Mutating a helical minibinder against a bacterial protein-tyrosine-phosphatase

The starting design is an 83-residue helical minibinder that rests on a bacterial protein-tyrosine-phosphatase, mainly through its second and fourth helices. Every structure and every effect on binding described here is a computed estimate, and none has been measured.

Target sequence: MTKVLFVCMGNICRSPMAEGMFRKAIRDAGLDRHVEADSAGTHAYHVGSPPDPRAQQAISRRGADISQLRGRKVADEDFEHFDYILAMDGDNYSKLIQRAPAHHHGKIRRLLSFSRKYPNLDVVDPYYGGARGFEENLDMIEDAVQGLIRDISGDNQVKMRSGR

Starting design: MELYEALGYTKEQFDKIFEIIRDSENQEENLKTFNELFKKFKELGDKIDPEMDEEFRDLLKAFVKYAIFSEEQKEELLKLLNQ

Predicted structure:
Amino acid sequence: MTKVLFVCMGNICRSPMAEGMFRKAIRDAGLDRHVEADSAGTHAYHVGSPPDPRAQQAISRRGADISQLRGRKVADEDFEHFDYILAMDGDNYSKLIQRAPAHHHGKIRRLLSFSRKYPNLDVVDPYYGGARGFEENLDMIEDAVQGLIRDISGDNQVKMRSGR
Amino acid sequence: MELYEALGYTKEQFDKIFEIIRDSENQEENLKTFNELFKKFKELGDKIDPEMDEEFRDLLKAFVKYAIFSEEQKEELLKLLNQ
Repeated sequence: MTKVLFVCMGNICRSPMAEGMFRKAIRDAGLDRHVEADSAGTHAYHVGSPPDPRAQQAISRRGADISQLRGRKVADEDFEHFDYILAMDGDNYSKLIQRAPAHHHGKIRRLLSFSRKYPNLDVVDPYYGGARGFEENLDMIEDAVQGLIRDISGDNQVKMRSGR
Repeated sequence: MELYEALGYTKEQFDKIFEIIRDSENQEENLKTFNELFKKFKELGDKIDPEMDEEFRDLLKAFVKYAIFSEEQKEELLKLLNQ
């Protein structure tokens, strides 16, 4: 079981959309029995809140439903539990590195580092922008999620070949 | 304890603050809201843990960055936050 955590600041815009797109993609690839996904925030501003209505609307047009997700803050247990801890932007990444024990830093990466189309960009916070930022973020997330699935698939094969 | 509870807000009142930062063009209302938040931060003092303190400082910085203020107001507020 590969365990993936998507992280942004408030866990109501970017990281729920990343979780939703990823859950759809792993289901479409027939990997949903081998992969677990979750999302969390670096800040507790929106704990217990559903995703931003703009995020929900944008991702529904892509065939995913995140309406049941609720905001939560990253917990210390997450660094042990998850195999991939994926930051939406550089600030999220820095916050995770500051909190995580050093031996877990290798799990922490930028989401778009998995993107072939957008490897040098961030999924920027759309909260204070217009609605178009959500669609642009989903384009980037969708591409990165495909790269992530390729990495997970290759990593699982390596673990199986190690004879354990 | 949630951050909004520590600040003495309901969740709805706290969520409204983010809407004000995003949408309000009223500089006087923005300054009033900022000053109320800052006062609550000062009243908490050393009563909150370092992580919650950092989150509240980040909220105040975001307020100055994204809300509509005059340039003079922004300069004054940034100085206040750096004390």

The site on the target consists mostly of loops. The binder's L3, F14, F18 and L59 gather around target Y45, and F18 also reaches target H46 and Y127. Binder I21, R22 and Y66 lie against target Y128, while binder K11 hydrogen bonds to target S49 and the backbone of V47. Along helix 4, the binder's acidic E51, E54, E55 and D58 face the target's basic K73, K95 and R99. Each design is made from the best one so far, called the reference, and is compared with it.

The first design carries Y66→F, and predicted affinity decreases sharply. In the reference, this helix 4 tyrosine packs against target Y128; with phenylalanine, the binder can no longer be placed reliably on the target. The ring is retained and only the hydroxyl is removed, which suggests that the hydroxyl matters. It has no evident hydrogen bond to the target, however, so the contacts do not explain the loss.

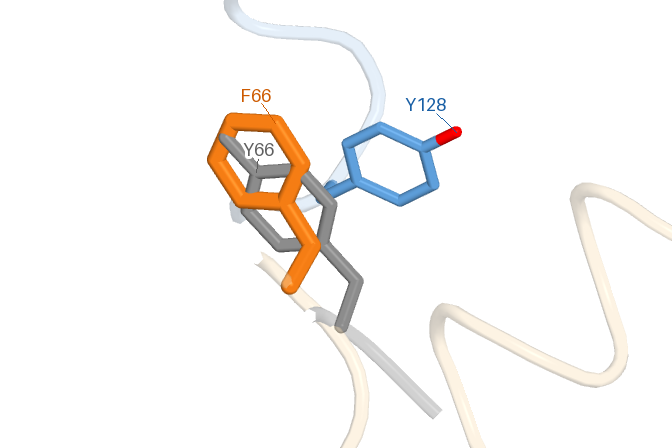
Y66→F beside target Y128, with the old side chain in gray, the new one in orange and the target's residues in blue. The close-ups each come from a single predicted structure, whose polar contacts are dashed; the text follows the consensus of the predictions, so the two can differ.

With E51→D, also in helix 4, there is a large decrease in predicted affinity. The glutamate forms salt bridges with target K73 and R99, whereas the aspartate variant has no well-defined binding mode. Aspartate keeps the negative charge but is shorter by a methylene group and is less comfortable in a helix. Either difference could matter, so preserving charge alone need not preserve an interaction.

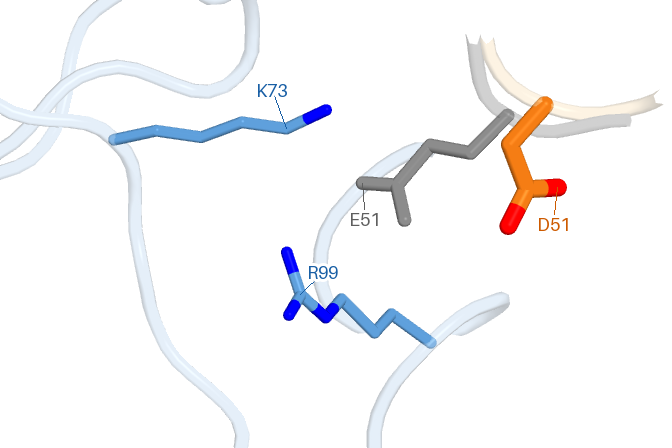
E51→D near target K73 and R99, with the variant laid onto the earlier design's pose.

Next comes A62→L, for which predicted affinity increases. The alanine in helix 4 makes no consistent contact with the target, but leucine extends far enough to pack against target M9. Leucine suits both a helix and a greasy methionine neighbor, and the gain plausibly comes from filling unused space. The salt bridge from binder E51 to target R99 is absent in this model, yet the design still comes out ahead and becomes the reference.

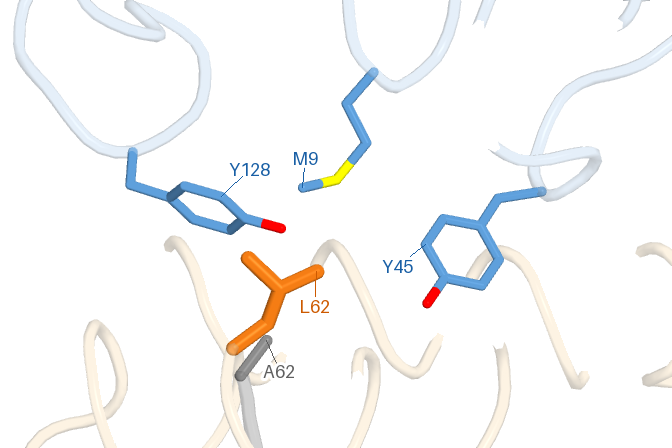
A62→L with target M9, Y45 and Y128.

E2→L changes the loop at the binder's N-terminus, and predicted affinity increases. Both the glutamate and the leucine only graze target A44, so no new contact accounts for the result. A nonpolar side chain may be a better neighbor for alanine than a charged one, although that is only an inference. The reference now carries L2 and L62.

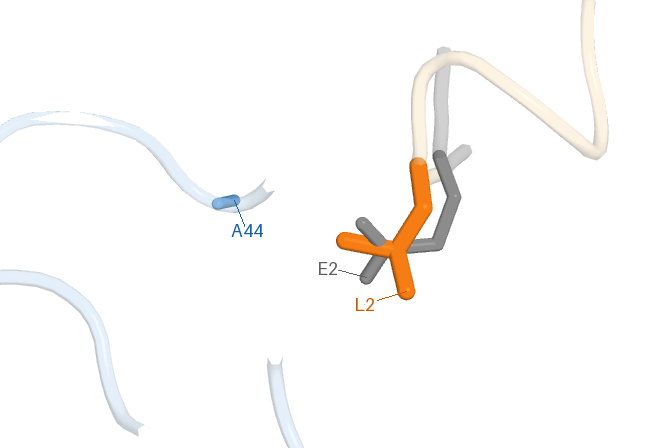
E2→L next to target A44.

The design with L59→S shows a steep decrease in predicted affinity. In the reference, this helix 4 leucine packs against target Y45 and hydrogen bonds to it through the binder's backbone. With serine, the position of the whole binder becomes uncertain. Serine could in principle make the same backbone bond, so the likelier cause is the loss of nonpolar bulk beside the tyrosine ring.

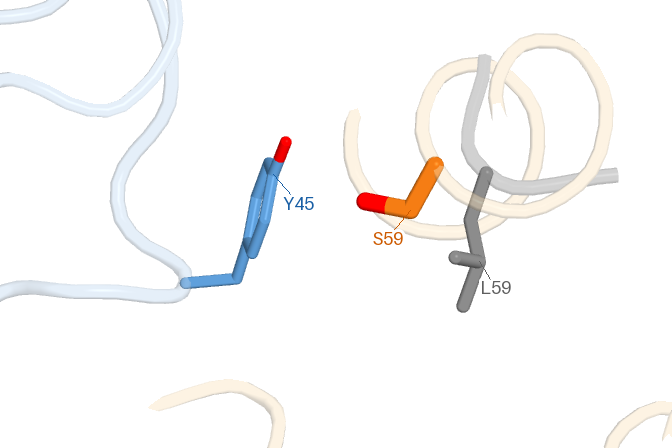
L59→S beside target Y45.

Predicted affinity for E55→L decreases greatly. This helix 4 glutamate does several jobs: it packs against target H43 and A44, hydrogen bonds to the backbone of A44 and forms a salt bridge with target K73, while its own backbone bonds to target Y45. The leucine variant yields no trustworthy complex. Leucine offers packing surface but cannot replace the carboxylate's polar interactions, which probably help fix the binder against this loop.

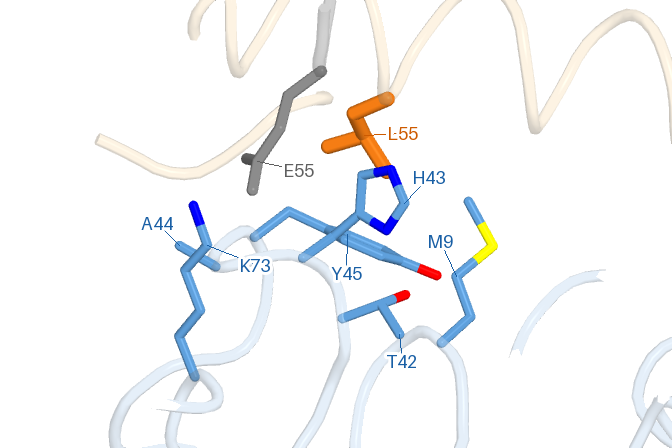
E55→L among target M9, T42, H43, A44, Y45 and K73.

The next design combines I21→W + R22→I + Y66→D, and its predicted affinity decreases by a wide margin. All three original residues, I21 and R22 in helix 2 and Y66 in helix 4, pack against target Y128. In the current reference, R22 also packs against and hydrogen bonds to target Y127. After the mutations, no dependable arrangement of the two proteins emerges. A bulkier ring, a shorter branched chain and a small acid together remake the surface facing Y128, and their effects cannot be separated.

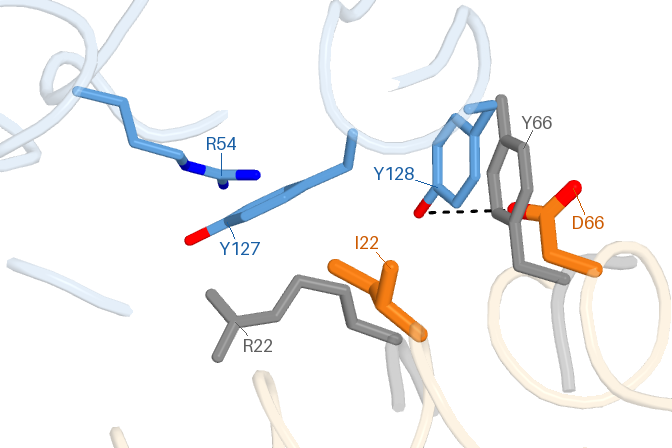
R22→I and Y66→D with target R54, Y127 and Y128.

For D15→E + M52→V + I68→D, predicted affinity increases. In helix 2, D15 lightly brushes target Y45 and H46, and the longer E15 brushes target S49 instead. Position 52 in helix 4 and position 68 in a loop have no persistent target contact before or after. Elsewhere, binder E55 gains packing against target Y45, which may reflect a subtle change in how the binder sits. No single mutation can be credited, and all three pass into the new reference.

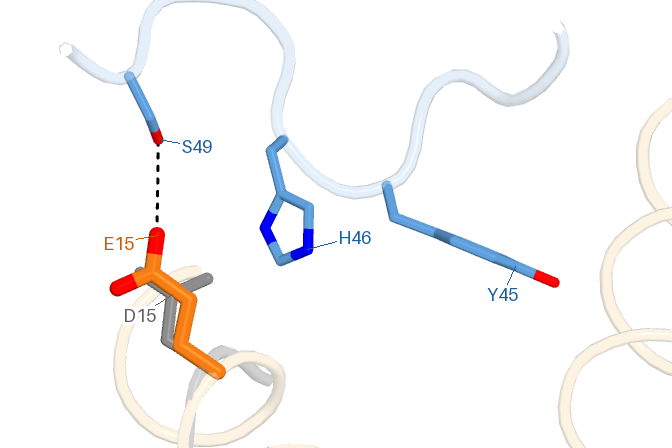
D15→E near target Y45, H46 and S49.

When the mutation is E55→T, predicted affinity decreases strongly. Threonine keeps the backbone hydrogen bond and the packing with target Y45, but loses the packing on target H43 and A44, the hydrogen bond to the A44 backbone and the salt bridge with K73. The bridge between binder E51 and target R99, present again in the reference, disappears too. As with leucine, the result suggests that this position needs glutamate's reach and charge, and that contact with Y45 is not enough.

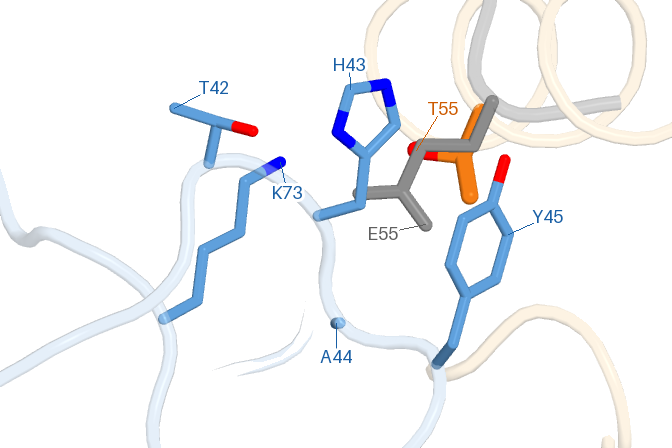
E55→T with target T42, H43, A44, Y45 and K73.

R22→E + K47→E + L59→E brings a major decrease in predicted affinity. Binder R22 packs against target Y127 and Y128, K47 lies in a loop without regular target contact, and L59 sits against target Y45. The variant has no convincing docked position. An acid at 22 might seem to complement the nearby target R54, but the design also puts a charge into the nonpolar cluster around Y45. That would fit the serine result at 59, though any of these mutations may contribute.

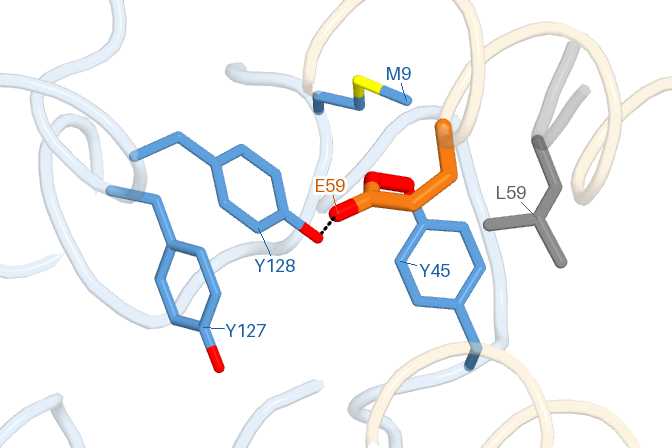
L59→E with target M9, Y45, Y127 and Y128.

L2→M leaves predicted affinity essentially unchanged. Leucine in this N-terminal loop only skims target A44, whereas the longer, more flexible methionine packs against target A44 and V47. Added contact does not automatically improve a design, perhaps because holding a mobile side chain still has its own cost. The reference keeps L2.

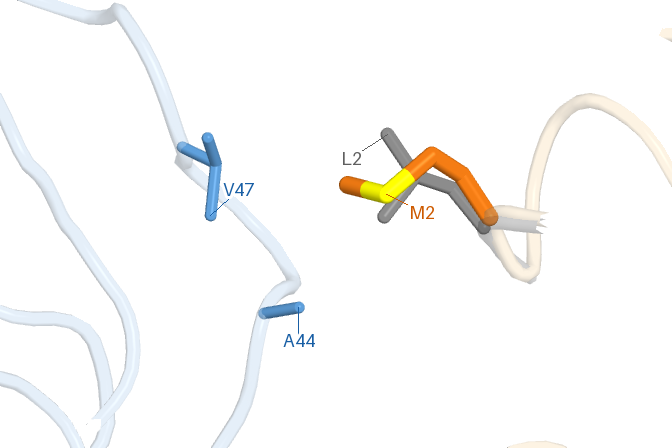
L2→M beside target A44 and V47.

With R22→M on its own, predicted affinity decreases markedly. The helix 2 arginine lies close to target R54, another positive charge, so a neutral replacement looks attractive on paper. Methionine removes that pairing and still packs against target Y127 and Y128, leaving the loss largely unexplained by the contacts. One possibility is that arginine's flat, charged guanidinium group interacts with the tyrosines in a way methionine cannot, outweighing any repulsion.

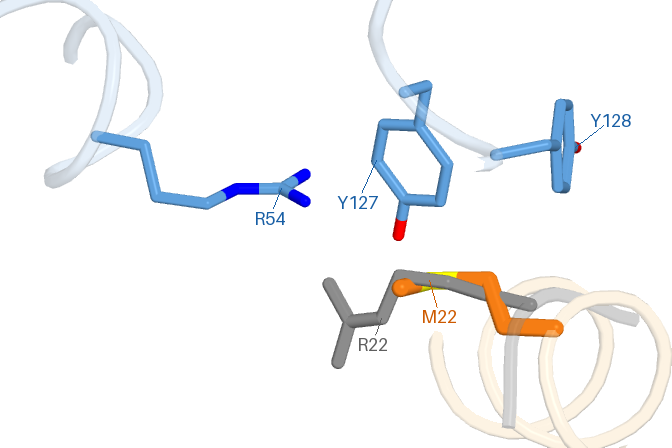
R22→M with target R54, Y127 and Y128.

A large decrease in predicted affinity follows E55→K. The glutamate's network with target H43, A44, Y45 and K73 gives way to a complex that cannot be modelled with any certainty. Lysine is long, but it cannot accept hydrogen bonds as a carboxylate does, and it would bring a positive charge toward K73. Together with leucine and threonine, it points to a need for an acid here.

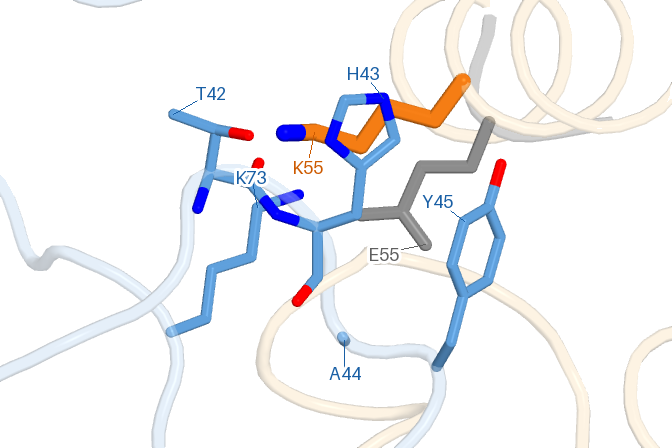
E55→K near target T42, H43, A44, Y45 and K73, with the variant laid onto the earlier design's pose.

Another design joins R22→M + E55→L + Y66→V, and predicted affinity decreases drastically. The original residues tie the binder to target Y127 and Y128 on one side and to target H43, A44, Y45 and K73 on the other. With all three replaced by nonpolar side chains, the binding mode is unresolved. R22→M and E55→L were each costly alone, so this design says little about valine at 66.

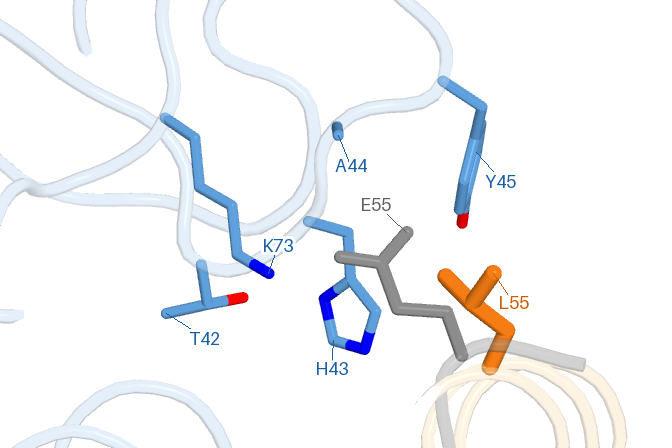
E55→L with target T42, H43, A44, Y45 and K73.

In the design with F14→M + E51→W + E55→H, predicted affinity decreases severely. F14 in helix 2 packs against target Y45, while E51 and E55 both pair with target K73, and E51 also with R99. The variant finds no clear seat on the target. It removes an aromatic partner of Y45 and trades the acids for rings that lack their charge. The latter agrees with earlier results at 51 and 55, but the share of F14→M is unknown.

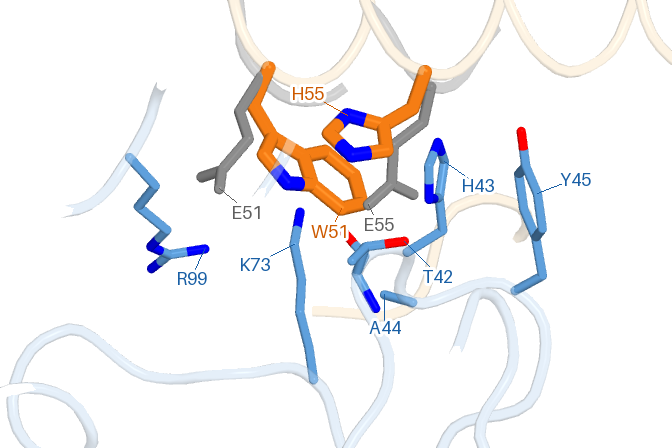
E55→H and E51→W near target T42, H43, A44, Y45, K73 and R99, with the variant laid onto the earlier design's pose.

The mutation L3→M, in helix 1, decreases predicted affinity, though less severely. Leucine and methionine both pack against target Y45, so the contacts show no obvious cause. The branched leucine may fit the ring more snugly than a flexible, straight chain does. L3 stays in the reference.

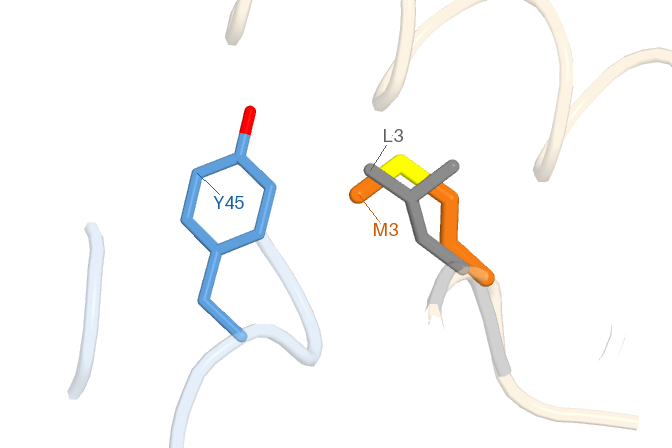
L3→M against target Y45.

With E19→K, predicted affinity stays about level. This helix 2 position makes only glancing contact with target Y127 as either glutamate or lysine. Its tolerance of a charge reversal suggests that it lies at the rim of the interface, where water can accommodate either side chain. The reference retains E19.

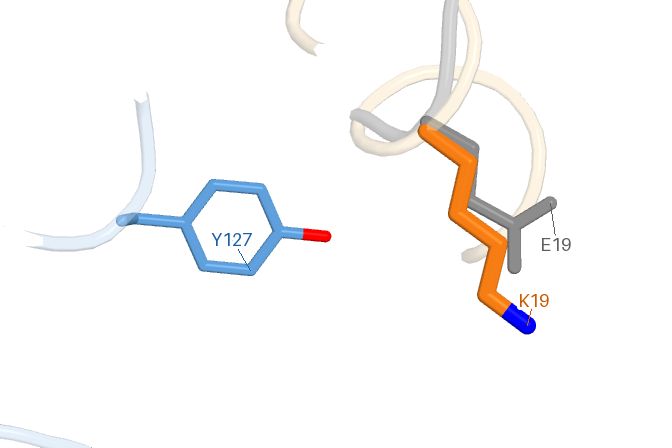
E19→K near target Y127.

The best design overall carries E2→L + D15→E + M52→V + A62→L + I68→D. Its predicted affinity is far higher than that of the starting design, and its interface is modelled with confidence. It preserves the original main contacts and adds packing of binder L62 on target M9 and of binder E55 on target Y45.

Final design: MLLYEALGYTKEQFEKIFEIIRDSENQEENLKTFNELFKKFKELGDKIDPEVDEEFRDLLKLFVKYADFSEEQKEELLKLLNQ

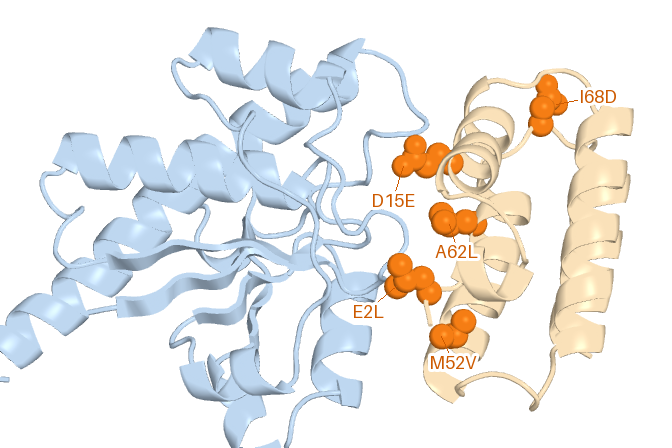
The whole final complex, with the target in pale blue, the binder in pale orange and the side chains that differ from the start as orange spheres.

For this target, the predictions favor a nonpolar cradle around Y45, with leucine at binder positions 3 and 59, and a leucine at 62 to reach target M9. Binder F14 and F18 complete the cradle and K11 bonds to the adjoining target loop, although none of these was tested alone. Against the target's Y127 and Y128, the predictions favor keeping arginine at 22 and tyrosine at 66, alongside I21. The target's basic patch is best met by full-length glutamates at 51 and 55, with binder E54 and D58 pairing with target K95.

The changes to avoid are shortening E51, removing or reversing the charge of E55, and making position 59 small or polar. Even mild-looking swaps at 3, 22 and 66 lower predicted affinity. There is more freedom at the edges, where position 2 does better with leucine than glutamate and accepts methionine, and position 19 takes either charge. The predicted gains come from filling unused space and adjusting the periphery while leaving the established contacts in place.